Fitting a nanobody to an arabinofuranosidase domain

A protein surface that mixes oily side chains with charged ones poses a chemical problem: a binder has to cover the first kind without stranding the second away from water. The target here, an alpha-L-arabinofuranosidase C-terminal domain-containing protein from Parabacteroides, offers such a mixture. Every structure and outcome below reflects a prediction model's reading of the interface, and none is a laboratory measurement.

Target sequence: MEYEYTYQPVIRHYAVSGYDKQTNEVVIKLVNGENTPWNTSINLSNMKSVQSEGMQITLSGMDPDDENSYANPEKVVPVETVLKGIKPSFEMVCQPNSFTILRIPCER

Starting nanobody: QVQLQESGGGLVQAGGSLRLSCAASGNTSGINMMGWYRQAPGKEREFVAGIKDGVEDYADSVKGRFTISRDNAKNTVYLQMNSLKPEDTAVYYCAAFDSALLRMYWGQGTQVTVSS

Numbering runs sequentially along each chain, without an antibody scheme. Edits always belong to the binder, and each variant is built from the running best and compared with it.

1. What do V55I in CDR2 and F97H in CDR3 do? The starting design has no reliable pose, so neither old residue has known partners. Result: predicted binding is weaker. The variant is not confidently placed either, leaving no contacts to explain the loss.

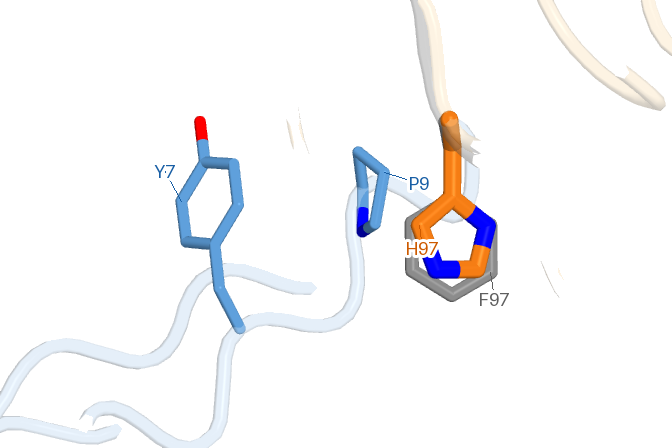
F97H near target Y7 and P9, with the old binder laid onto the new pose, the old side chain gray, the new one orange and target residues blue. Each close-up shows one of several predicted models, with close polar atoms joined by dashes; a bond that most other predictions lack is treated as absent in the text.

2. How does CDR3 respond to L102I and M104F? Both swap one nonpolar side chain for another, at positions with no established contacts. Result: the pair is inferior by the score. The pose remains uncertain, so the cause is unclear.

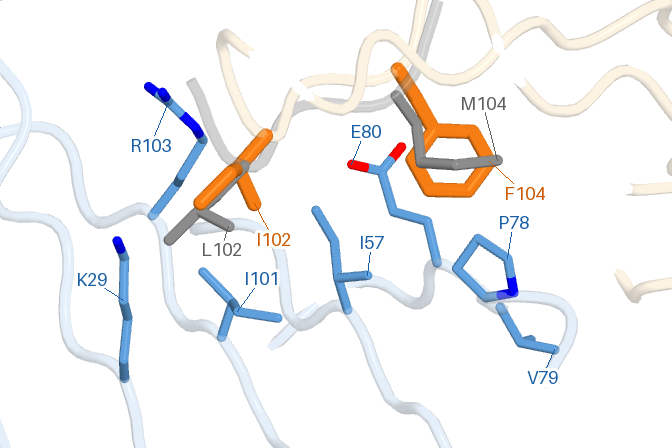
L102I and M104F with target K29, I57, P78, E80, I101 and R103.

3. What about polar residues at those same unplaced positions, L102E and M104H? Result: these edits are predicted to be deleterious. Again no dependable geometry emerges, and the starting design remains the running best.

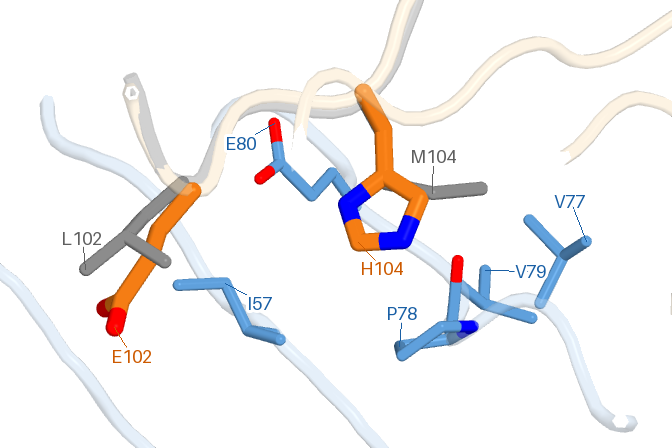
L102E and M104H near target I57, V77, P78 and E80, with the old binder laid onto the new pose.

4. What happens with M33F in CDR1 and K52R in CDR2? Neither original residue has an assignable partner. Result: predicted binding is far stronger, and both edits enter the running best. A confident pose appears, with binder F33 against target P78, while binder R52 rests on target E74 and hydrogen-bonds to its backbone. Aromatic rings stack well on proline, and arginine offers more hydrogen-bond donors than lysine, so either edit could contribute.

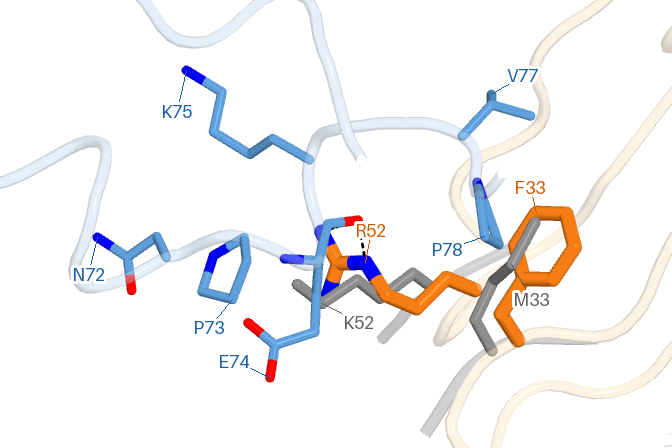
K52R and M33F with target P73, E74, K75, V77 and P78.

5. How do N32K and M104Y fare? Binder N32 in CDR1 only grazes target E74, whereas M104 lies against target I57, P78 and E80. Result: the pair is predicted to destabilize the complex greatly. The pose becomes unreliable. A rigid tyrosine may not fit where flexible methionine does, though the lysine could also be responsible.

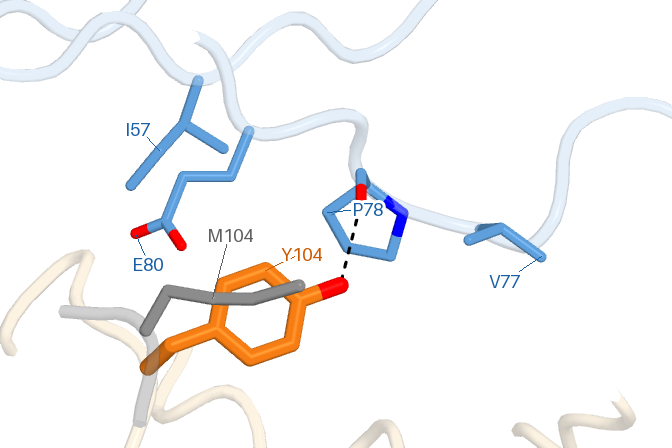
M104Y with target I57, V77, P78 and E80.

6. What follows from F33K and R103I? Binder F33 covers target P78, and binder R103 in CDR3 brushes the target's T23, I57 and its own R103. Result: this variant is far inferior by the score. It has no trustworthy pose. Replacing the ring on the proline with a charged chain is a plausible cause, but the two edits cannot be separated.

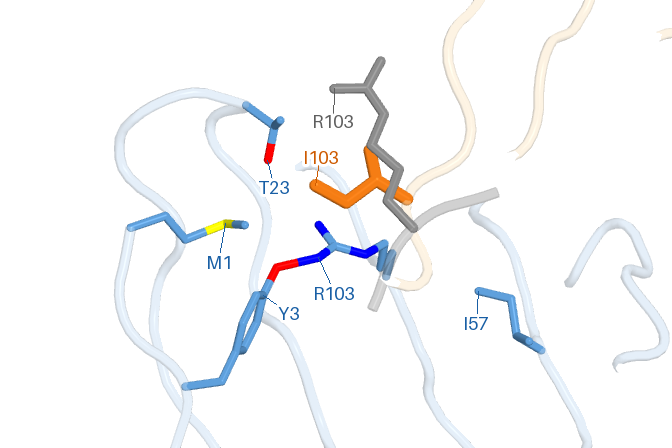
Binder R103I with target M1, Y3, T23, I57 and R103.

7. What is the effect of R52Q with S99T? Binder R52 packs against target E74 and bonds to its backbone, while S99 in CDR3 just reaches the same residue. Result: predicted binding is weaker. Q52 keeps both interactions, T99 has no steady partner, and binder D53 now sits close to target E74. Losing arginine's positive charge may leave those two acids repelling each other.

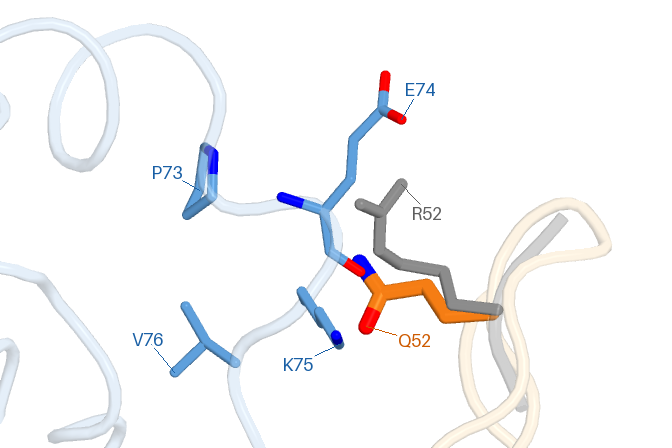
R52Q with target P73, E74, K75 and V76.

8. How does CDR1 take N32S and F33L? The asparagine skims target E74, and the phenylalanine rests on target P78. Result: the edits are predicted to be deleterious. S32 makes no consistent contact, while L33 still meets the proline. Leucine perhaps covers it less well than a flat ring does.

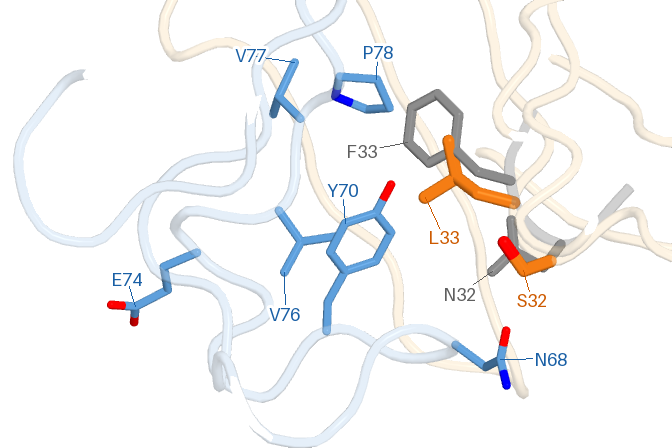
F33L and N32S with target Y70, E74, V77 and P78.

9. What do F97Y and L102G bring? Binder F97 nestles among target I57, L59, P78 and I101. Binder L102 contacts target V27, K29 and I101, and its backbone bonds to target R103. Result: predicted binding is much weaker. Y97 keeps the same neighbours and binder R52 gains a bond to the backbone of target P73, but G102 makes only glancing contacts and loses its hydrogen bond. Lost packing and a floppier loop are likely costs, and the tyrosine hydroxyl may also sit poorly among nonpolar groups.

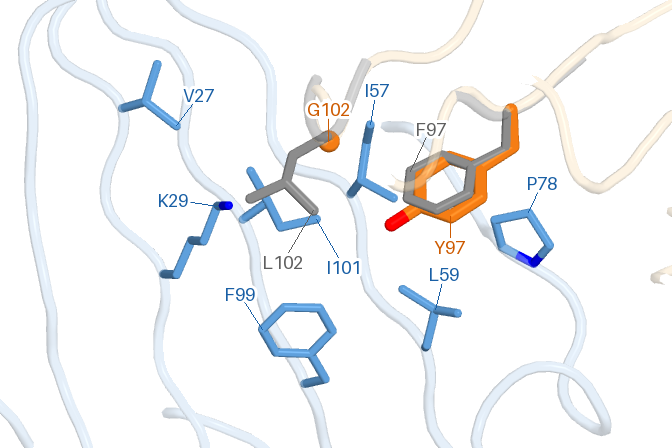
F97Y and L102G with target V27, K29, I57, L59, P78, F99 and I101.

10. What comes of D57S in CDR2 and L101E in CDR3? Binder D57 lightly touches target V77, and L101 bonds through its backbone to target R103. Result: the pair is predicted to stabilize the complex and joins the running best. E101 keeps the backbone bond, S57 grazes target E74, K75 and V77, and binder V55 now packs against target E74. Removing an acid near that glutamate may ease repulsion, while adding one near the target arginine may attract it, although no salt bridge appears.

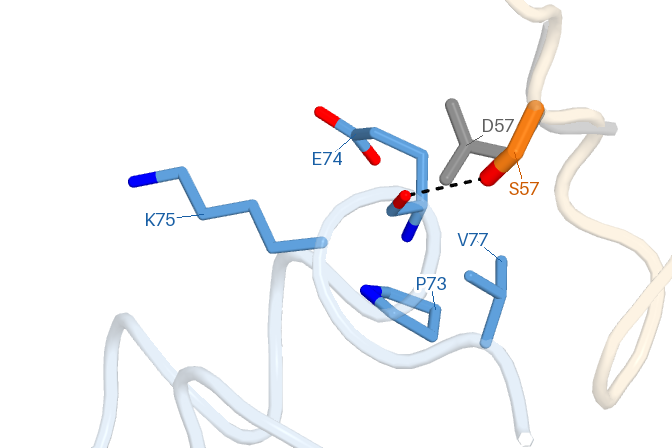
D57S with target P73, E74, K75 and V77.

11. How do V55D and R103S compare? Binder V55 leans on target E74, and binder R103 lies against target R103. Result: the variant is far inferior by the score. S103 hydrogen-bonds to the target arginine, but D55 has no lasting contact. An acid in place of a valine that touched a glutamate probably costs more than the new bond returns.

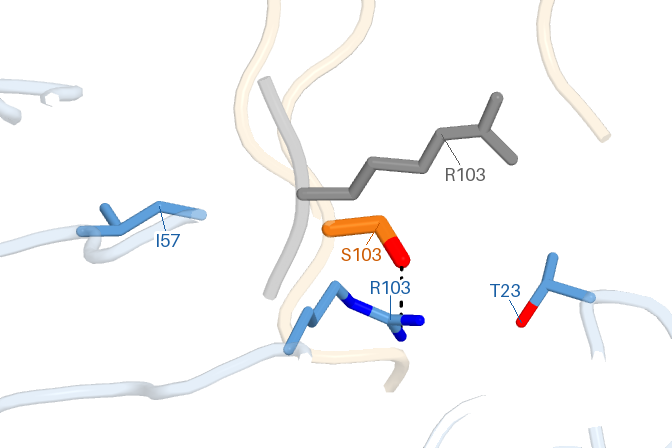
Binder R103S with target T23, I57 and R103.

12. What happens with F33D and E101P? In the running best, F33 spans target V77 and P78, and the backbone of E101 bonds to target R103. Result: the pair is predicted to be strongly deleterious. The model can no longer place the binder with confidence. Aspartate is a poor match for a nonpolar patch, and proline restricts the backbone and removes its NH, so both are suspects.

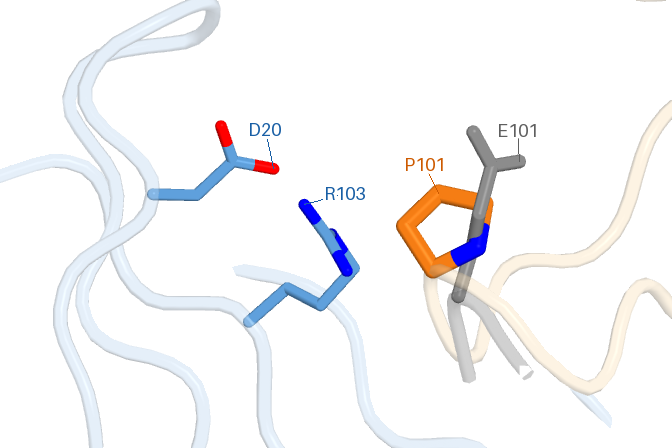
E101P with target D20 and R103.

13. Where do F33Y and L102E lead? F33 sits on target V77 and P78. L102 packs against target V27, K29, F99 and I101, with a backbone bond to target R103. Result: predicted binding is weaker. Y33 retains its partners, and E102 keeps the backbone bond and forms a salt bridge with target K29, but loses V27 and F99. Binder R45 also gains a bond to the backbone of target E80, and binder F47 meets target M62. The lost nonpolar packing may outweigh these gains, though the added hydroxyl could matter too.

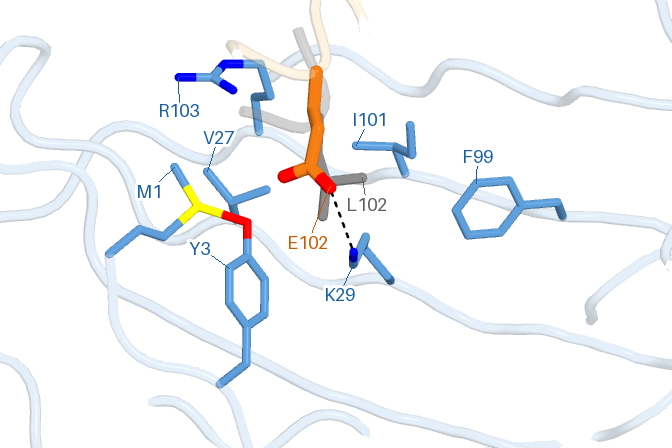
L102E with target V27, K29, F99, I101 and R103.

14. What do two tryptophans, E101W and L102W, do? Both old residues bond through their backbones to target R103, and L102 also touches target V27, K29, F99 and I101. Result: the edits are predicted to destabilize the complex. The backbone bonds survive, but W101 adds no contact and W102 packs only against K29 and I101. The large rings apparently find no matching space.

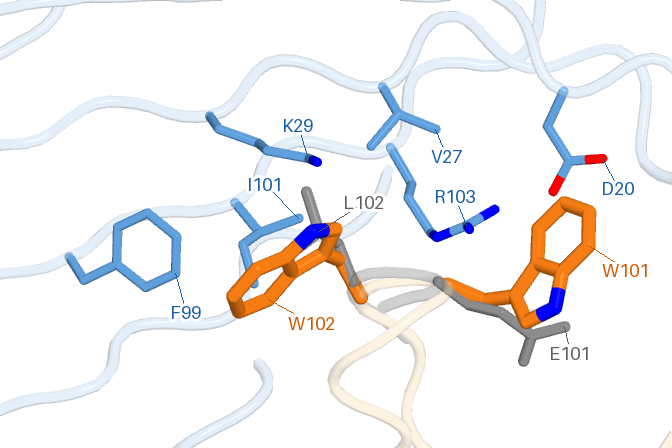
L102W and E101W with target D20, V27, K29, F99, I101 and R103.

15. How do S57N and F97G fare? Binder S57 brushes target E74, K75 and V77, while F97 presses on target I57, P78 and I101. Result: predicted binding is far weaker. No reliable pose remains. Deleting a ring from a hydrophobic cluster seems the likelier cause, given how little the serine touches.

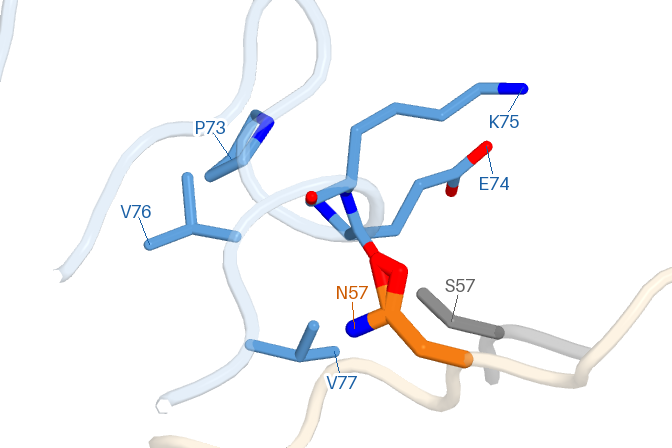
S57N with target P73, E74, K75, V76 and V77.

16. What about F33V with L102A? These shrink the side chain on target V77 and P78 and the one on target V27, K29, F99 and I101. Result: by the score, the variant is greatly inferior. Its placement is uncertain, plausibly because two nonpolar contacts are trimmed at once.

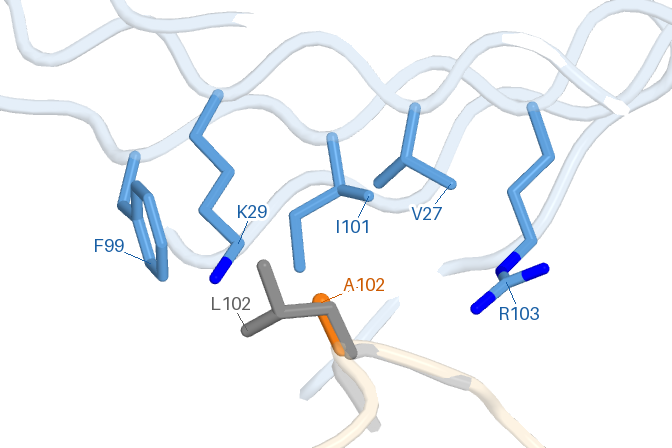
L102A with target V27, K29, F99, I101 and R103.

17. And F33V with S57A? F33 covers target V77 and P78, and S57 has only light contact with target E74, K75 and V77. Result: this pairing is predicted to be highly deleterious. V33 reaches only the proline, A57 has no steady partner, and binder R103 comes close to the like-charged target R103. Both variants containing V33 lose heavily, suggesting that valine is too short here.

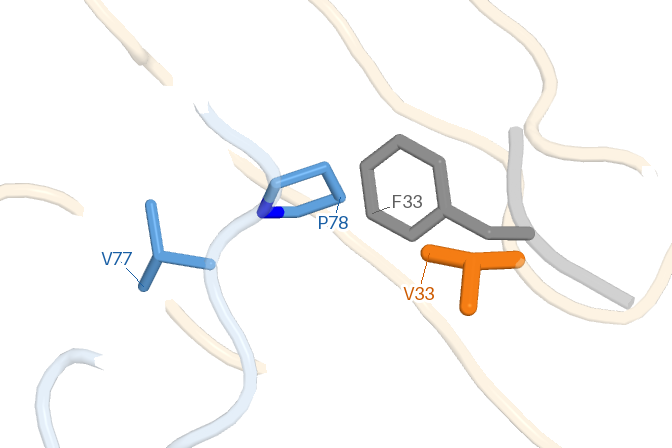
F33V with target V77 and P78.

18. What is the effect of F33L with M104S? Both old residues touch target P78, with F33 also on V77 and M104 also on I57 and E80. Result: the pair is predicted to destabilize the complex severely. The pose loses its definition. L33 kept a pose in variant 8, on an earlier background, which hints that losing the methionine adds to the damage.

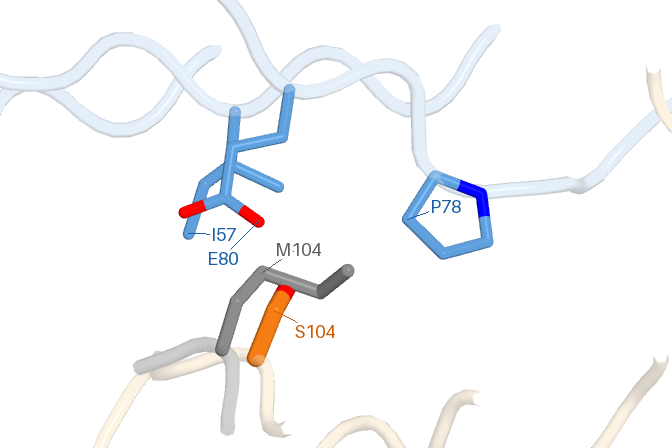
M104S with target I57, P78 and E80.

19. What do L102V and R103E do? L102 packs against target V27, K29, F99 and I101 and bonds through its backbone to target R103, which binder R103 also lies against. Result: the variant is superior by the score and becomes the running best. The pose shifts. E103 forms salt bridges with target K29 and R103, while V102 packs against target K29, F99 and I101 and makes a backbone bond to K29. Binder R45 pairs with target E80, and R52 meets target L59 and the backbone of S60. Three contacts disappear: binder V55 with target E74, E101 with target R103, and M104 with target E80. Reversing the charge beside two basic residues is a likely benefit, though neither edit is tested alone.

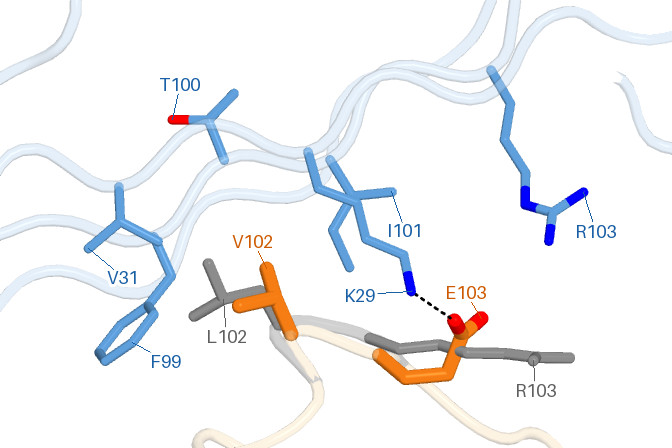
Binder L102V and R103E with target K29, V31, F99, I101 and R103, the old binder laid onto the new pose.

The overall best is variant 19, carrying M33F, K52R, D57S, L101E, L102V and R103E. Its interface is confidently modelled, and its predicted binding is far stronger than the starting design's.

Final sequence: QVQLQESGGGLVQAGGSLRLSCAASGNTSGINFMGWYRQAPGKEREFVAGIRDGVESYADSVKGRFTISRDNAKNTVYLQMNSLKPEDTAVYYCAAFDSAEVEMYWGQGTQVTVSS

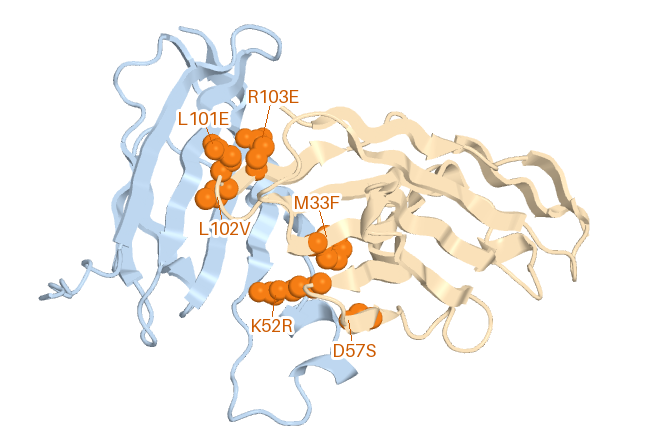
The whole final complex, with the target pale blue, the binder pale orange and side chains that differ from the start as orange spheres.

What does this target want? The predictions favor nonpolar coverage around its P78: phenylalanine at binder position 33 on target V77 and P78, phenylalanine at 97 among target I57, L59, P78, F99 and I101, and methionine at 104 on target I57 and P78. Position 102 suits a modest aliphatic side chain, leucine or valine, against target K29, F99 and I101.

Around that core, they favor an acid at binder 103 facing target K29 and R103, and arginine at 52 bonding to the backbone of target S60 and V76. The best design also has serine at 57, glutamate at 101 and valine at 55, the last on target Y70. The framework contributes too, with binder Y37 bonding to the backbone of target P78, F47 on target P73 and V77, and R45 and W106 at target E80.

Since all edits come in pairs, these preferences are inferences. The predictions argue against small or charged residues at binder 33, glycine at 97, serine or tyrosine at 104, very small, very bulky or acidic residues at 102, and CDR2 acids close to target E74.